The target is an HK97 gp10 family phage protein.

Target sequence: MAKLSVSGIDDLMLSLEEIASIPDDVAAAMLDAEAQVVEEYQLGSAATMLKGPYSTGQTALSIRRGKMKKGRDGARMVYVSPTGTNDRGVRNAEVAFINEYGIPKSKGRQARPGRQFIRIANEKAADPAVAEAEKIYDEFLKSKNL

Starting antibody Fv, with each chain numbered sequentially: VH: QVQLQESGPGLVKPSETLSLTCTVSGFSVSSSYLHWVRQAPGKGLEWLGVIRSRGLTSYNTPFTSRLTISVDTSKNQFSLKLSSVTAADTAVYYCARERHYGLDHWGQGTLVTVSS VL: EIVLTQSPDFQSVTPKEKVTITCRASQSVEDFLHWYQQKPDQSPKLLIKHAFVLESGIPSRFSGSGSGTDFTLTINSLEAEDAATYYCQQTYNSRLTFGQGTKLEIK

All structures and outcomes here are computed predictions, untested by experiment.

Round 1 combines heavy-chain R99Y and H100D and is predicted to be beneficial. Both old residues hydrogen-bond to target Arg65, and His100 also to Asp32. Tyr99 only grazes that patch, while Asp100 rests against target Gly66 and Lys67 and bonds to the Lys67 backbone. A less positive loop probably suits this basic stretch, though neither mutation is tested alone. This variant becomes the reference.

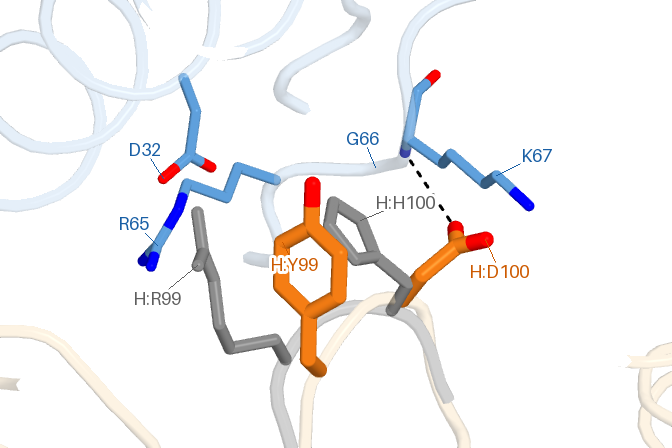
Heavy-chain R99Y and H100D, old side chains in gray and new in orange, with target Asp32, Arg65, Gly66 and Lys67 in blue. The close-ups each come from a single predicted structure, whose polar contacts are dashed; the text follows the consensus of the predictions, so the two can differ.

In round 2, heavy-chain E98G is predicted to be strongly deleterious. Glu98 lies against target Arg64 and forms a salt bridge with it. Glycine has no side chain to do either and may also loosen CDR-H3. No reliable binding pose emerges, and Glu98 stays.

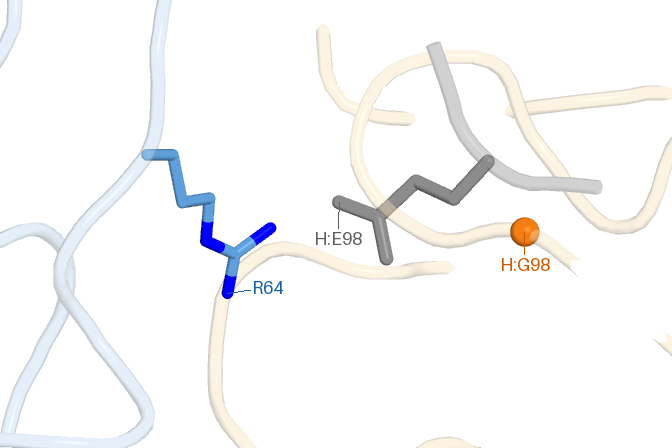
Heavy-chain E98G with target Arg64.

Round 3, with heavy-chain Y33F and Y99F plus light-chain Y92T and S94R, is expected to give a much weaker binder. In the reference, heavy-chain Tyr33 hydrogen-bonds to target Arg64 and the backbone of Leu61 and Ile63, while light-chain Tyr92 leans on Thr85. Losing the Tyr33 hydroxyl or the Tyr92 ring could matter, but the variant cannot be placed confidently, and all four mutations are dropped.

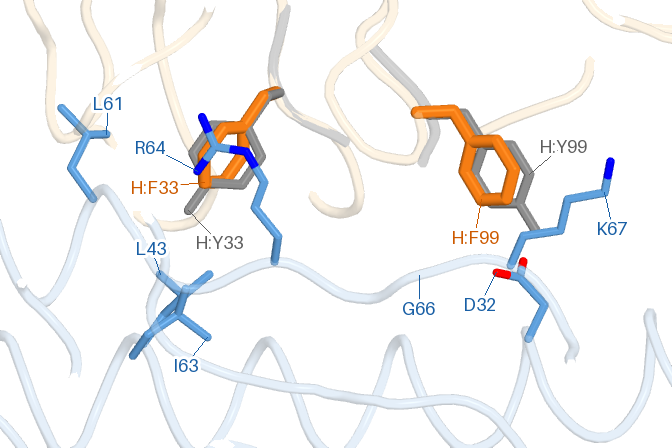
Heavy-chain Y33F and Y99F with target residues including Leu61, Ile63 and Arg64.

Light-chain R95E, in round 4, is computed to be highly unfavorable. Arg95 pairs with target Asp87, so glutamate presumably turns attraction into repulsion. The variant has no dependable pose, and arginine remains.

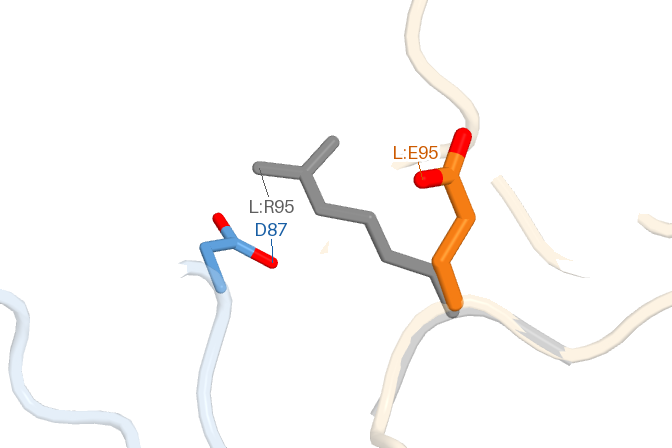
Light-chain R95E with target Asp87.

Round 5 tries heavy-chain R52K, which is computed to be favorable. Arg52 touches target Leu43 and forms a salt bridge with Glu39, but sits near the like-charged Arg65. Lys52 lies against Leu43 and Leu61, and heavy-chain Asp100 gains a salt bridge to target Lys67. Reduced repulsion and added packing may outweigh the lost ion pair. This is the new reference.

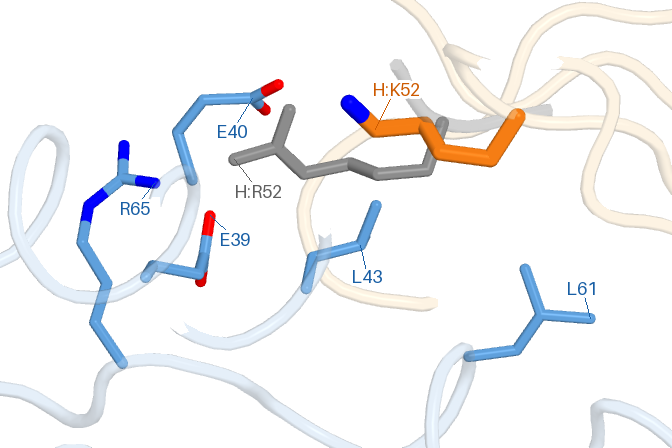
Heavy-chain R52K with target Glu39, Glu40, Leu43, Leu61 and Arg65.

With heavy-chain D100H and Y101S, the round 6 variant is expected to be a far weaker binder. It gives up the acid that pairs with target Lys67, along with a tyrosine that covers Arg64 and hydrogen-bonds to Thr83. No convincing complex is modelled, so the reference holds.

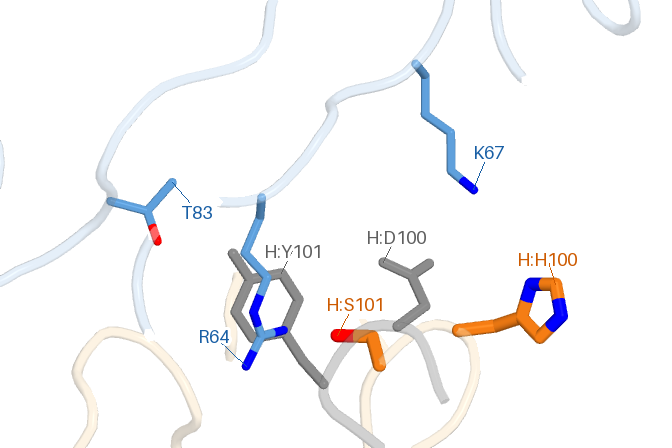
Heavy-chain D100H and Y101S with target Arg64, Lys67 and Thr83.

Round 7 brings heavy-chain K52R and Y101S with light-chain F52D and N93D, a set predicted to be beneficial. Light-chain Phe52 has no consistent partner, whereas Asp52 forms a salt bridge with target Lys67. Light-chain Asp93 keeps a hydrogen bond to target Thr85 and trades a bond to the Asn86 backbone for one to that of Thr85. The restored heavy-chain Arg52 now pairs with target Glu40 while still touching Leu43 and Leu61.

Heavy-chain Ser101 makes little contact, yet it is tolerated here. That hints that D100H drives the round 6 loss, although the other mutations may be compensating. All four enter the reference, with no way to divide the credit.

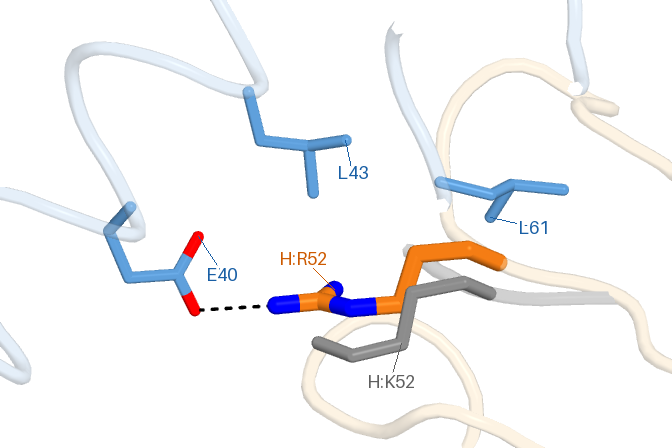
Heavy-chain K52R with target Glu40, Leu43 and Leu61.

In round 8, heavy-chain Y99L and D100K with light-chain F32R and S94D are computed to be unfavorable. On the heavy chain, Leu99 loses the tyrosine's hydrogen bond to target Gln36, and Lys100 loses the salt bridge that Asp100 now makes with Arg65. On the light chain, Arg32 bonds to the Arg65 backbone but gives up packing against Arg64 and Gly66, and Asp94 lacks the serine's bonds to target Thr85 and Asn92. Extra positive charge beside a basic strand plausibly contributes, and the set is discarded.

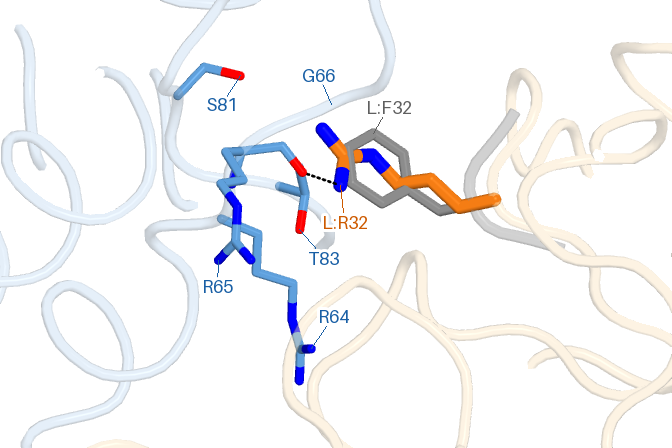
Light-chain F32R with target Arg64, Arg65, Gly66, Ser81 and Thr83.

Round 9, with heavy-chain S53L, S58Y, D100E and S101G, is predicted to be neutral. Leu53 adds packing against target Glu40 and Leu43, and Tyr58 exchanges a hydrogen bond to Gln58 for one to Asp87 while reaching Leu61. However, Glu100 loses the Arg65 salt bridge and stays near the acidic Asp32, and Gly101 has no lasting contact. Gains and losses appear to cancel, leaving the reference unchanged.

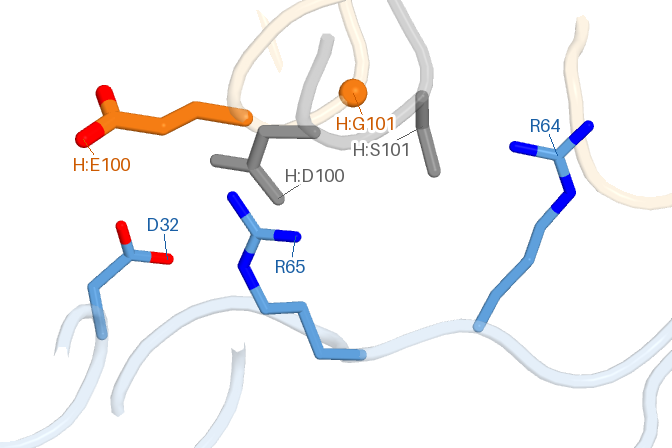
Heavy-chain D100E and S101G with target Asp32, Arg64 and Arg65.

Light-chain H50T, in round 10, is expected to bind about as well as the reference. His50 sits against target Gly66 and Lys67. Thr50 still touches Lys67 and bonds to it through its own backbone, suggesting that the ring is dispensable. The mutation is not carried forward.

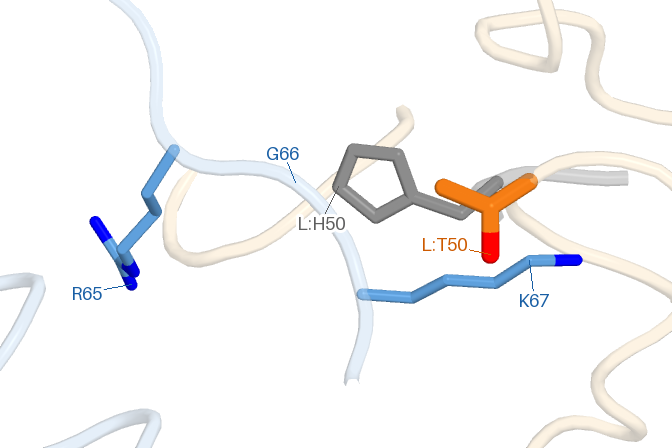
Light-chain H50T with target Arg65, Gly66 and Lys67.

For round 11, light-chain S94W is predicted to be neutral. Tryptophan spreads over target Gln58, Thr85, Asn86 and Asp87 and keeps the main-chain bond to Thr85, but loses the serine side chain's bonds to Thr85 and Asn92. The wider contact seems only to replace them, and Ser94 is retained.

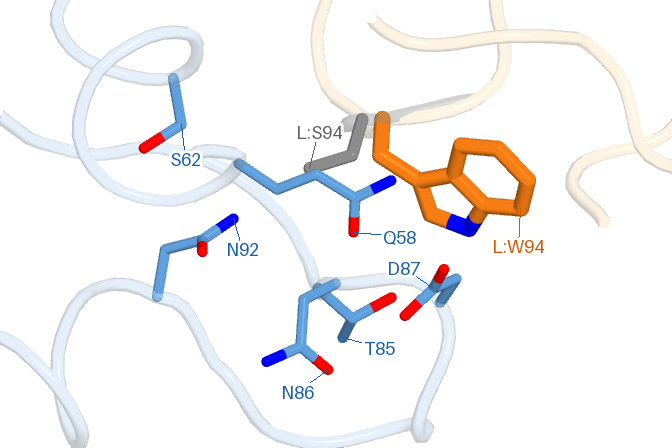
Light-chain S94W with target Gln58, Thr85, Asn86, Asp87 and Asn92.

Round 12 joins heavy-chain S53R and Y99L to light-chain H50D and T91D, and is predicted to be strongly deleterious. Heavy-chain Ser53 only brushes target Leu43, whereas Arg53 pairs with Glu132, and Leu99 lacks the tyrosine's packing against Gln36. Light-chain Asp50 and Asp91 add salt bridges to target Lys67 and Arg64, which the old residues simply touch. These contacts do not explain the large drop, but they belong to a different pose, so they cannot be read as additions to the old interface. The reference stands.

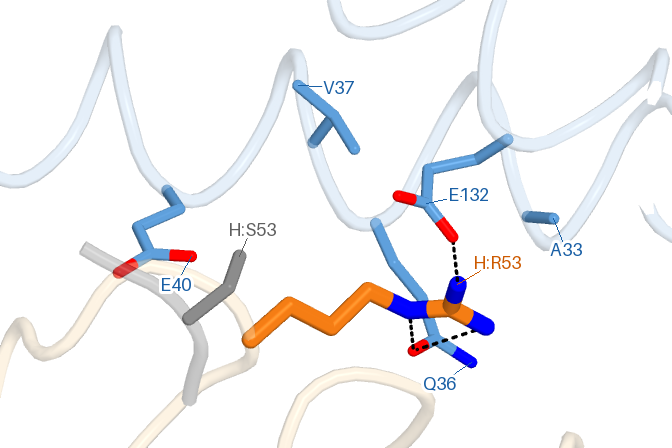
Heavy-chain S53R with target Ala33, Gln36, Glu40 and Glu132.

Heavy-chain L56A and S101T, in round 13, are computed to be very unfavorable. Leu56 covers a hydrophobic patch of target Leu43, Ala47 and Leu61, while alanine scarcely reaches Leu43. Thr101 picks up contact with target Arg65, but heavy-chain Arg52, Ser58 and Tyr99 each lose an interaction. Uncovering the patch is the likelier cause, though it is not isolated. Neither mutation is kept.

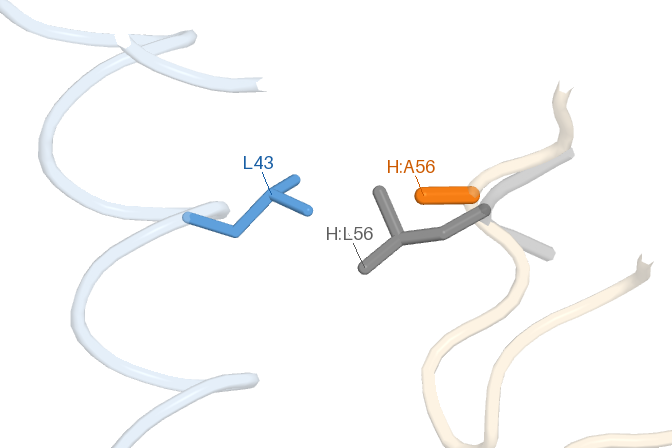
Heavy-chain L56A with target Leu43.

The round 14 variant, carrying heavy-chain R54M and S58L with light-chain F32W and S94H, is expected to be a weaker binder. Met54 and Leu58 replace hydrogen bonds to target Thr48 and Gln58 with glancing contacts, and His94 loses the bonds to Thr85 and Asn92. Trp32 extends its packing to target Arg65, and light-chain Asp31 and Arg95 gain salt bridges, apparently without making up the difference.

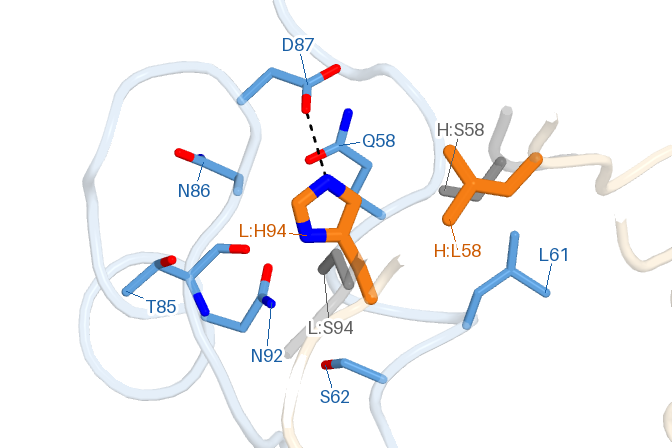
Light-chain S94H and heavy-chain S58L with target residues including Gln58, Leu61, Thr85 and Asn92.

The best design is therefore the round 7 reference, which differs from the start by heavy-chain R99Y, H100D and Y101S and light-chain F52D and N93D. It is expected to be a much stronger binder than the start, with moderate confidence in the modelled interface.

Its sequence: VH: QVQLQESGPGLVKPSETLSLTCTVSGFSVSSSYLHWVRQAPGKGLEWLGVIRSRGLTSYNTPFTSRLTISVDTSKNQFSLKLSSVTAADTAVYYCAREYDSGLDHWGQGTLVTVSS VL: EIVLTQSPDFQSVTPKEKVTITCRASQSVEDFLHWYQQKPDQSPKLLIKHADVLESGIPSRFSGSGSGTDFTLTINSLEAEDAATYYCQQTYDSRLTFGQGTKLEIK

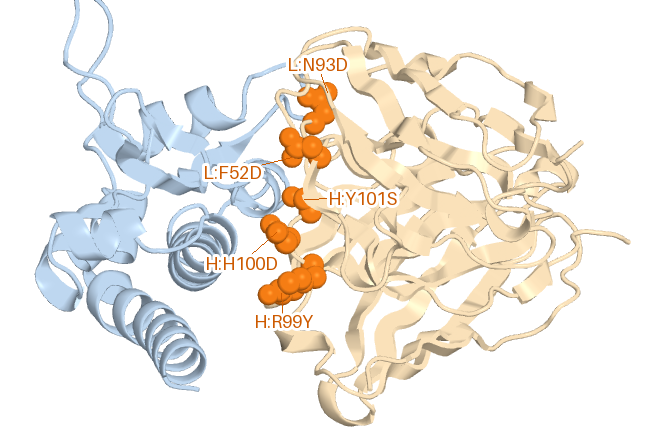
The whole complex, with the target in pale blue, the binder in pale orange and side chains that differ from the start as orange spheres.

The predictions favor acidic side chains facing the target's basic stretch: heavy-chain Glu98 at Arg64, heavy-chain Asp100 at Arg65 or Lys67, and light-chain Asp52 at Lys67. Of these, only Glu98 is tested alone. They also favor a sizeable hydrophobic residue at heavy-chain 56, over target Leu43, Ala47 and Leu61, and aromatics at light-chain 32 and 92, near target Thr83. Hydrogen bonds from heavy-chain Tyr33, Arg54, Ser58 and Tyr99 and light-chain Asp93 and Ser94 surround these contacts, with room for threonine at light-chain 50 or tryptophan at 94.

The predictions argue against removing heavy-chain Glu98 or reversing the charge of light-chain Arg95, even though its Asp87 salt bridge is absent from the best design's model. Less directly, they disfavor shrinking heavy-chain Leu56, adding positive charge beside the basic stretch, and gaining salt bridges at the cost of the established pose.